# Supplementary Note: Sequence Changes at a Minibinder Interface with a Pyridoxamine 5'-Phosphate Oxidase N-Terminal Domain-Containing Protein

The target is the pyridoxamine 5'-phosphate oxidase N-terminal domain-containing protein from the Asgard group.

Target sequence: MEINPEVKKRINKVLDSQSIAVLGTSNKDEPYSCLVGFAISEDLKELVFATMRQRLKYKNMIANPRVTLMIDDRDTQASDFNDTTSITIVGSAKDMTGNEREKYVSMLLQRQPALTEFVSSEDCAIMRVTVDKIYVVSEFESVVKIGV

Starting binder sequence: GMRERLRRKFEELFREKPEEVKRLVRRFFGIDPDEEFAGMSDEEMGPSLFEFLLSLMDPVELAAFMEAVRRQ

Folding the sequences together gives this model.
């Protein structure tokens, strides 16, 4: 139901300060990790990133839509170092096409304006992740599982 | 085209913020550019580092990485 306010504050601090995530994909028990630039909705239900359709991660997500995204803030301002938080988002990825794609392109470009020239390419997929759960690890919260 | 424009933007960013670029490369890839490209000046390293990063990321991912550098 509702996310603990202190936990949500910790999540938002990471998401506001970080724009790169480690994406985990898999196909037939073969995992693969890479970096993606992302944007996420304020309600934490949808995350978006762009990738080229010829890459292994795209082929993995088509074969198996289950993904993870790991984000932490360990290398931020010195005053925040003792307050490091790591989050792992678990969800399902879908290649957004047709009229629905434009919504997610707009969402992504708001956070990642440098991607503007890439999103119009036919080879550029806009992947929407429907968030299932978020694991949060910090000094004050060892592990918190959040249903979204 | 797009690759050449991305190369120029990367090299400009590396000239402006060399230590920030190196720090993020170390953070995300566990590779120290000063050790990997030992014997190169930063000016010489830029093109080689660009090619190295594109071996690990597609152009879209590299553009997002560069934006993360600028947000430092």
């Amino acid at each position: 139901m509702e996310i603990n306010p202190e936990v949500k504050k910790r999540i938002n601090k990471v998401l506001d300060s970080q724009s790169i995530a480690v994406l985990g994909t898999s196909n037939k028990d073969e995992p693969y990790s890479c970096l993606v630039g992302f944007a996420i909705s304020e309600d934490l239900k949808e995350l978006v990133f762009a990738t080229m359709r010829q890459r292994l991660k795209y082929k993995n997500m088509i074969a198996n839509p289950r993904v993870t995204l790991m984000i932490d803030d360990r290398d931020t301002q010195a005053s925040d170092f003792n307050d490091t938080t790591s989050i792992t988002i678990v969800g399902s990825a879908k290649d957004m096409t047709g009229n629905e794609r434009e919504k997610y392109v707009s969402m992504l470009l708001q956070r990642q304006p440098a991607l503007t020239e890439f999103v119009s390419s036919e080879d550029c997929a806009i992947m929407r992740v429907t968030v299932d759960k978020i694991y949060v690890v910090s000094e004050f919260e060892s592990v918190v599982k959040i249903g979204v | 085209g797009m690759r050449e424009r991305l190369r120029r933007k990367f090299e400009e960013l590396f000239r402006e913020k060399p230590e920030e670029v190196k720090r993020l490369v170390r953070r995300f890839f566990g590779i120290d550019p000063d050790e990997e490209f030992a014997g190169m000046s930063d000016e010489e390293m830029g093109p080689s580092l660009f090619e190295f990063l594109l071996s690990l990321m597609d152009p879209v991912e590299l553009a997002a990485f560069m934006e993360a550098v600028r947000r430092q």

Structures and binding effects alike are judged in silico, from a model's view of the interface; none of them is measured.

## Helix 4 opposite the target's Lys57

The first mutant carries E61Y, on the binder's helix 4. After this change, the binder is predicted to bind far more loosely than the template, here the starting design. In the template, Glu61 forms a salt bridge with the target's Lys57. With Tyr61 the model no longer places the binder with confidence, so no new contacts can be read. The bulk of the aromatic ring may be what this position cannot accept. The template stays as it is.

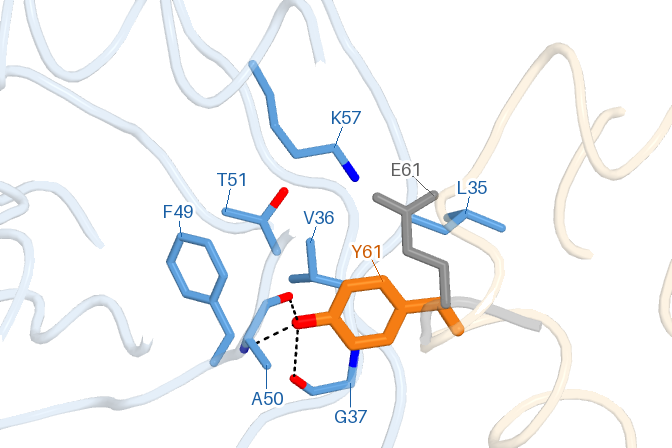
E61Y, with the old Glu61 in gray, the new Tyr61 in orange, and target residues including Val36, Gly37, Ala50 and Lys57 in blue. Each close-up shows one of several predicted models, with close polar atoms joined by dashes; the text counts only contacts that most of the models share.

The next mutant makes a different change at the same position, E61N. Predicted change in binding for E61N: an increase. The salt bridge to the target's Lys57 is gone, but the Asn61 side chain hydrogen-bonds to the backbone of the target's Gly37 and Ala50 and lies against Val36. Nearby, the binder's Met57 now touches the target's Leu35, and the binder's Asp58 hydrogen-bonds to Thr51. A small, polar, uncharged side chain probably suits the backbone here better than a charged one. E61N enters the template.

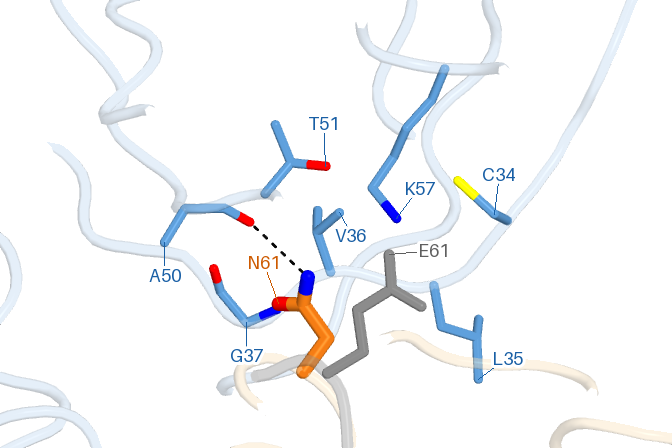
E61N, shown with the target's Val36, Gly37, Ala50 and Lys57.

## The loop leading into helix 4

M57I changes a binder residue in the loop just before helix 4. The binder bearing M57I is predicted to engage the target more tightly than the template does. Met57 rests against the target's Leu35, and Ile57 does the same. Both side chains are hydrophobic, and the listed contacts do not explain the gain. M57I is carried forward.

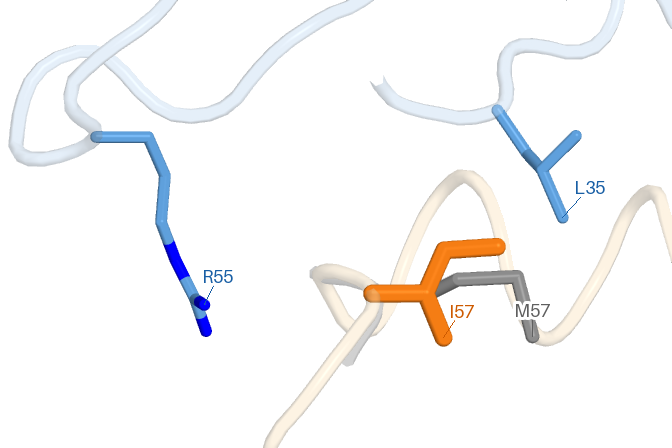
M57I, shown with the target's Leu35 and Arg55.

## Helix 2, the loop and helix 4 in combination

The next mutant combines R27P + F28Y on helix 2 with D58E in the loop and E67I on helix 4. Against the target, it is predicted to be a far worse binder than the template. In the template, the Arg27 side chain hydrogen-bonds to the target's Gln18 and to the backbone of Asp72, and forms a salt bridge with Asp72; the Arg27 backbone also bonds to Arg74. Pro27 keeps only packing against Arg74.

The other positions hold their ground. Tyr28 still covers the target's Ile20 and Leu35 and adds a hydrogen bond to Gln18. Glu58 keeps its salt bridge with Lys57 and gains one with Arg55, while Ile67 touches Gln112 and Ala114. Elsewhere, the binder's Lys9 loses its salt bridge with Glu117. Losing the charge of Arg27 is a plausible cause, but the changes come together and none can be blamed alone. The template is unchanged.

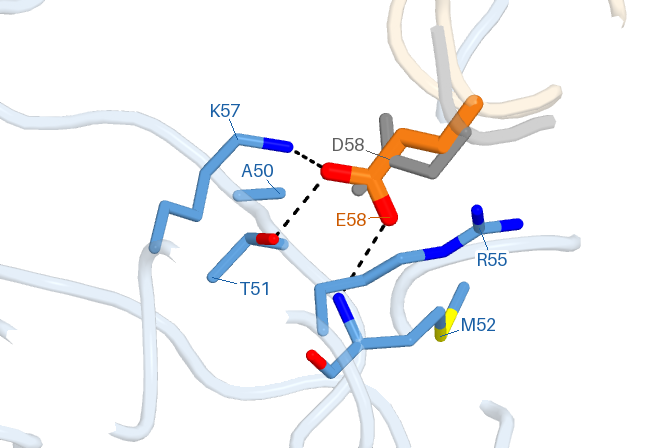
D58E, from the R27P + F28Y + D58E + E67I mutant, shown with the target's Thr51, Met52, Arg55 and Lys57.

Another combination is R27E + I57M + D58E + V60A. The thing to know about it is that it is predicted to weaken the interaction with the target severely. The binder's pose is too uncertain to give new contacts. In the template, Val60 on helix 4 fills a hydrophobic patch of the target formed by Ala50, Met52, Leu115 and Phe118, and Arg27 pairs with Asp72. Glu27 would set a negative charge near that aspartate, which may contribute, though the mutant does not separate its four changes. The template stands.

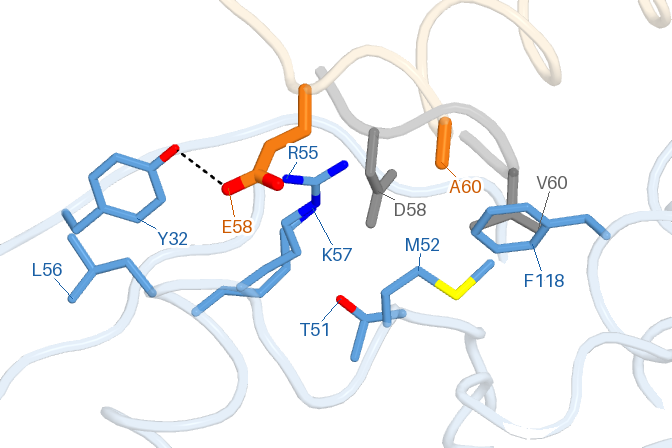
D58E and V60A, from the R27E + I57M + D58E + V60A mutant, shown with the target's Met52, Arg55, Lys57 and Phe118.

The following mutant joins L6K on helix 1, R27E + F29N on helix 2 and E67G on helix 4. After these changes, the binder is predicted to bind far more loosely. Once more the model finds no dependable placement. In the template, Leu6 sits against the target's Phe118, Phe29 against Leu35, and Glu67 against Ala114. Lys6 and Asn29 put polar groups where hydrophobic ones had been, a likely but unisolated source of trouble. Nothing is carried forward.

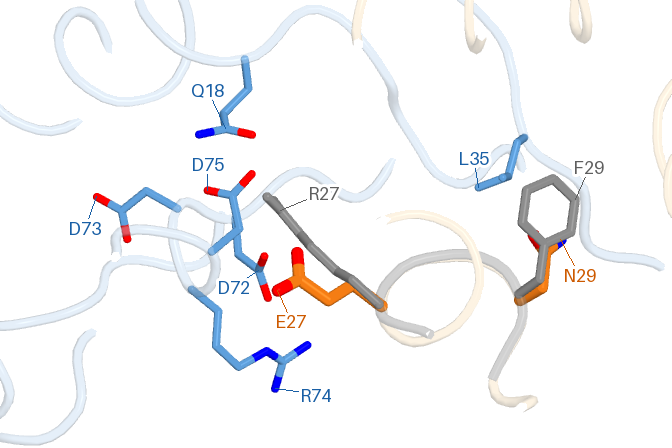
R27E and F29N, from the L6K + R27E + F29N + E67G mutant, shown with the target's Gln18, Leu35, Asp72 and Arg74.

## Further along helix 4

F65I is a single change on the binder's helix 4. Predicted change in binding for F65I: a decrease. Phe65 only grazes the target's Ile20, whereas Ile65 rests against both Ile20 and Leu35. The new residue therefore makes more contact with the target, not less, and the contacts do not explain the loss. Phe65 remains in the template.

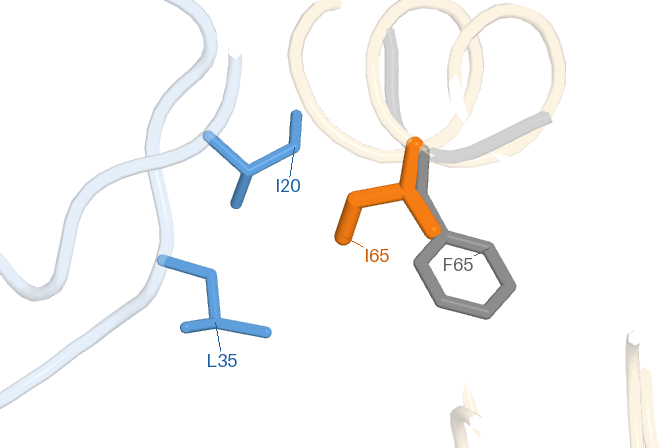
F65I, shown with the target's Ile20 and Leu35.

R71G alters a position near the end of helix 4. The binder bearing R71G is predicted to engage the target less tightly than the template does. The Arg71 side chain hydrogen-bonds to the backbone of the target's Arg111, even though the two residues carry like charges. Gly71 has no side chain to replace that bond and makes no lasting contact. The binder's Lys9 also loses its salt bridge with the target's Glu117. The lost hydrogen bond probably matters. The template keeps Arg71.

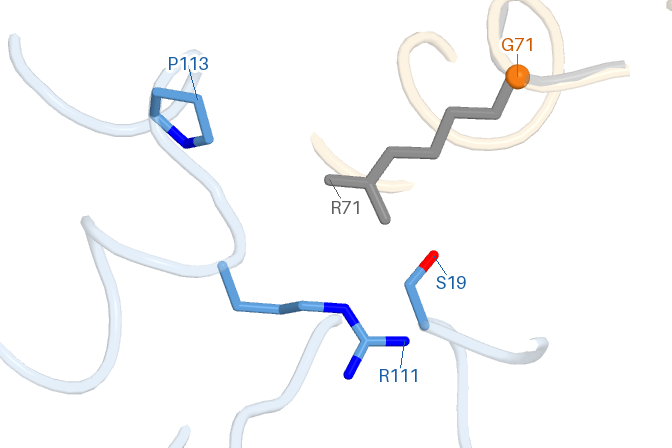
R71G, shown with the target's Ser19, Arg111 and Pro113.

R71S offers a small polar side chain at the same position. Against the target, R71S is predicted to be a worse binder than the template. Ser71 makes no lasting contact either, so the bond to the backbone of the target's Arg111 is lost again, this time with no loss listed at Lys9. Serine is much shorter than arginine and probably cannot reach. Arg71 stays.

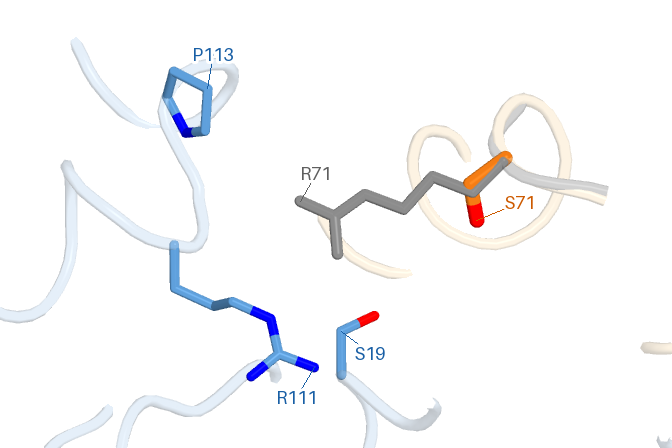
R71S, shown with the target's Ser19, Arg111 and Pro113.

## The hydrophobic faces of helices 2 and 4

This mutant combines F28Q on helix 2, I57L in the loop, and A63L + F65L on helix 4. The thing to know about it is that it is predicted to weaken the interaction with the target by a large margin. Gln28 keeps contact with the target's Leu35 but leaves Ile20. Leu57 still covers Leu35, Leu65 settles on Ile20, and Leu63 extends from Phe118 to Ala114 and Leu115.

Against these gains, Arg27 loses its hydrogen bonds to the target's Gln18 and the backbone of Asp72, and Lys9 loses its salt bridge with Glu117. Polar Gln28 may suit the hydrophobic surface poorly, but no single change can be held responsible. The template does not move.

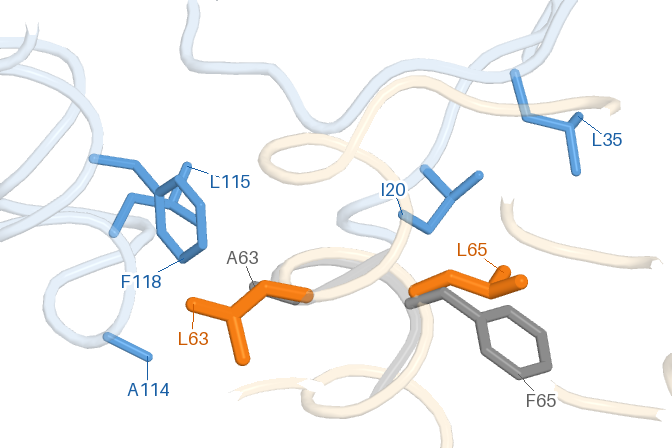
A63L and F65L, from the F28Q + I57L + A63L + F65L mutant, shown with the target's Ile20, Leu35, Leu115 and Phe118.

The next mutant carries R23K + F28R on helix 2, I57N in the loop and A64Q on helix 4. After these changes, the binder is predicted to bind far more loosely. No trustworthy arrangement emerges to show the new contacts. In the template, Arg23 forms a salt bridge with the target's Asp75, and Ala64 lies lightly near Ile20, Gly37, Gln112 and Leu115. Arg28 would bring a charge to the hydrophobic Ile20 and Leu35, one possible reason among four changes. The template is retained.

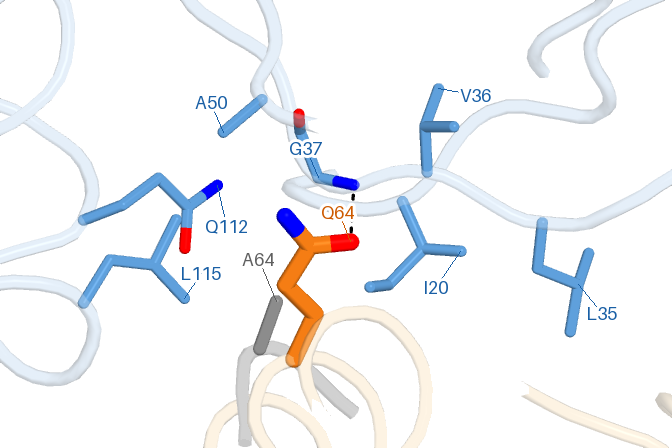
A64Q, from the R23K + F28R + I57N + A64Q mutant, shown with the target's Ile20, Gly37, Gln112 and Leu115.

## Helix 4 against the target's 111–114 segment

E67M changes one residue of helix 4. Predicted change in binding for E67M: essentially none. Glu67 touches the target's Ala114; Met67 spreads over Gln112, Pro113 and Ala114, and the binder's Arg71 gains a hydrogen bond to Ser19. The broader hydrophobic contact probably offers little net benefit. E67M is not carried forward.

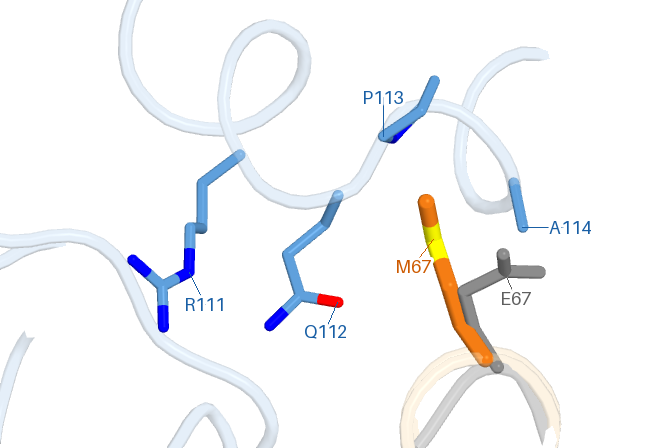
E67M, shown with the target's Arg111, Gln112, Pro113 and Ala114.

## Helix 2 over the target's Leu35

F29H replaces a phenylalanine on helix 2. The binder bearing F29H is predicted to engage the target less tightly than the template does. His29 still touches the target's Leu35, but the binder's Ile57 loses its own contact with that leucine. Histidine is more polar than phenylalanine and probably a poorer partner for a hydrophobic residue. Phe29 stays.

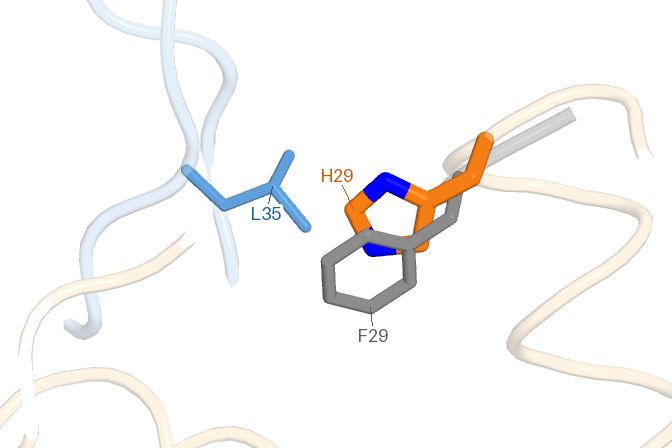
F29H, shown with the target's Leu35.

## Helices 2, 3 and 4 together

This mutant combines F28Y on helix 2, I31V in the loop that follows, D42I on helix 3 and E67Q on helix 4. Against the target, it is predicted to be a better binder than the template. Tyr28 covers the target's Ile20 and Leu35 just as Phe28 did. Positions 31 and 42 make no lasting contact before or after.

The visible difference is at Gln67, whose side chain hydrogen-bonds to the backbone of the target's Arg111 and Ala114 and to Gln112, while resting on Gln112, Pro113 and Ala114. An uncharged polar side chain plausibly suits this segment, but the gain belongs to the set. All four changes enter the template.

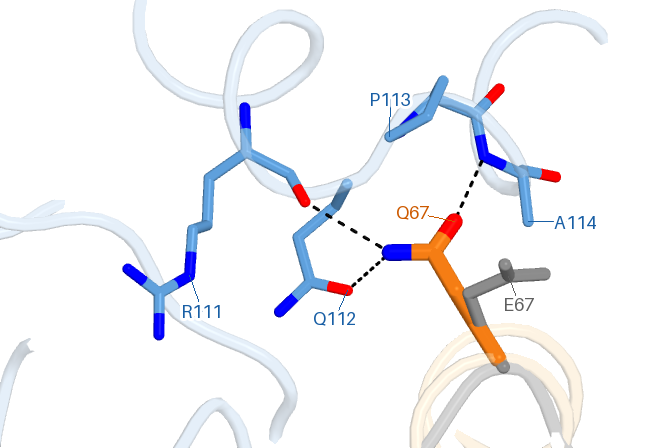
E67Q, from the F28Y + I31V + D42I + E67Q mutant, shown with the target's Arg111, Gln112, Pro113 and Ala114.

## The charged contacts of helices 1 and 2

M2D + R5K on helix 1 are joined with R23K + R27E on helix 2. The thing to know about this mutant is that it is predicted to weaken the interaction with the target greatly. Met2 leaves the target's Phe118 when it becomes aspartate, and Lys5 does not keep Arg5's salt bridge with Glu117. Lys23 stays loosely near Asp75, as Arg23 did. Glu27 gives up the bonds to Gln18 and Asp72 and only skims Arg74. Reversing the charge beside Asp72 is a likely contributor, not a proven one. The template is unchanged.

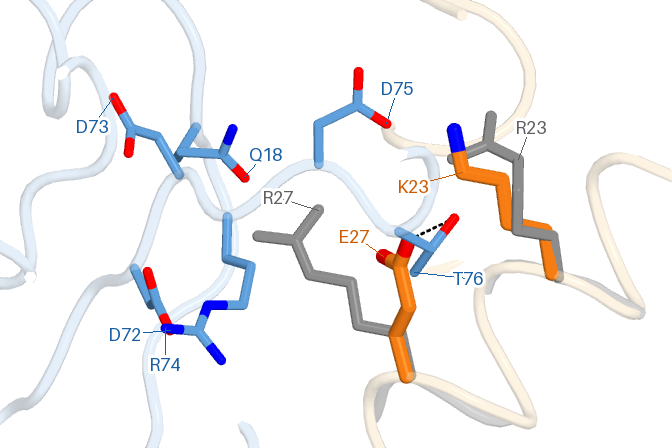
R27E and R23K, from the M2D + R5K + R23K + R27E mutant, shown with the target's Gln18, Asp72, Arg74 and Asp75.

## Helices 1, 3 and 4 together

The mutant here carries K9Q on helix 1, S48A on helix 3 and N61D + Q67Y on helix 4. After these changes, the binder is predicted to bind more loosely than the template. Gln9 loses the salt bridge with the target's Glu117, and position 48 touches nothing before or after. Asp61 forms a salt bridge with Lys57 but gives up Asn61's bonds to the backbone of Gly37 and Ala50. Tyr67 keeps Pro113 and Ala114 but loses Gln67's hydrogen bonds. Those lost polar contacts may outweigh the new salt bridge, though the changes are not separated. The template stands.

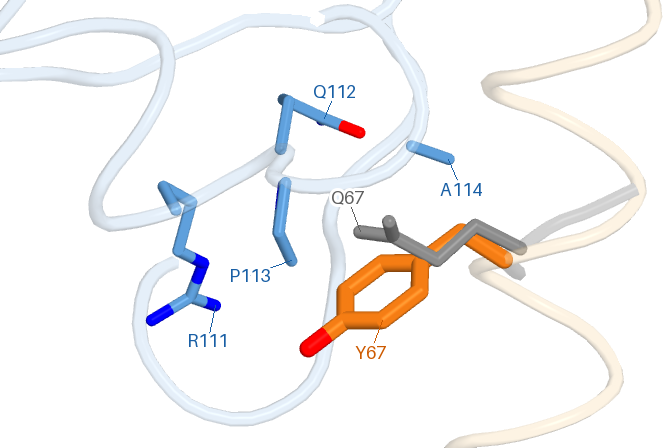
Q67Y, from the K9Q + S48A + N61D + Q67Y mutant, shown with the target's Arg111, Gln112, Pro113 and Ala114.

## The final design

The overall best is the template that combines E61N, M57I and F28Y + I31V + D42I + E67Q. It is predicted to bind far better than the starting design.

Final binder sequence: GMRERLRRKFEELFREKPEEVKRLVRRYFGVDPDEEFAGMSIEEMGPSLFEFLLSLIDPVNLAAFMQAVRRQ

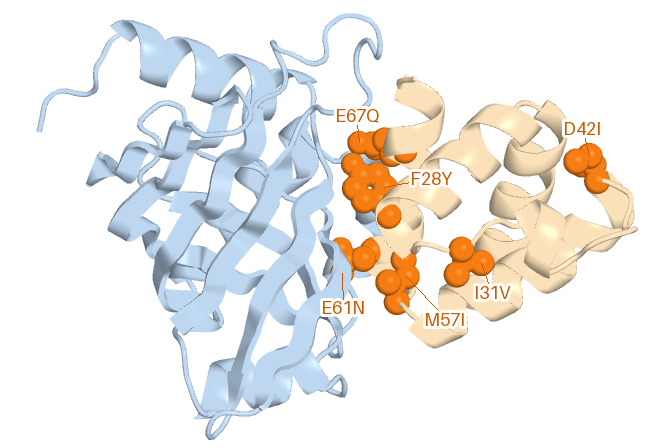
The whole final complex, with the target in pale blue, the binder in pale orange, and side chains that differ from the start as orange spheres.

## What this target wants from a binder

The predictions favor a hydrophobic core with well-placed polar contacts around it. On helix 2, Phe29 suits the target's Leu35 better than histidine does. An aromatic residue at 28 covers Ile20 and Leu35; glutamine and arginine there appear only in much weaker combinations. Ile57 is favored over Met57, and Phe65 over Ile65, though contacts explain neither preference. Val60 fills a hydrophobic patch, but its value is not tested alone.

At position 61, the predictions favor small, uncharged asparagine, which reaches the backbone of the target's Gly37 and Ala50; tyrosine is best avoided. At 67, glutamine belongs to an improved set and methionine is tolerated, so the need there is less strict. Arg71 should stay long enough to reach the backbone of Arg111, since glycine and serine both weaken predicted binding.

Arg27 pairs with the target's Asp72, and every mutant that replaces it with proline or glutamate is predicted to fare far worse, always alongside other changes. Keeping Arg27, along with Arg5 and Lys9 facing Glu117, is the cautious choice.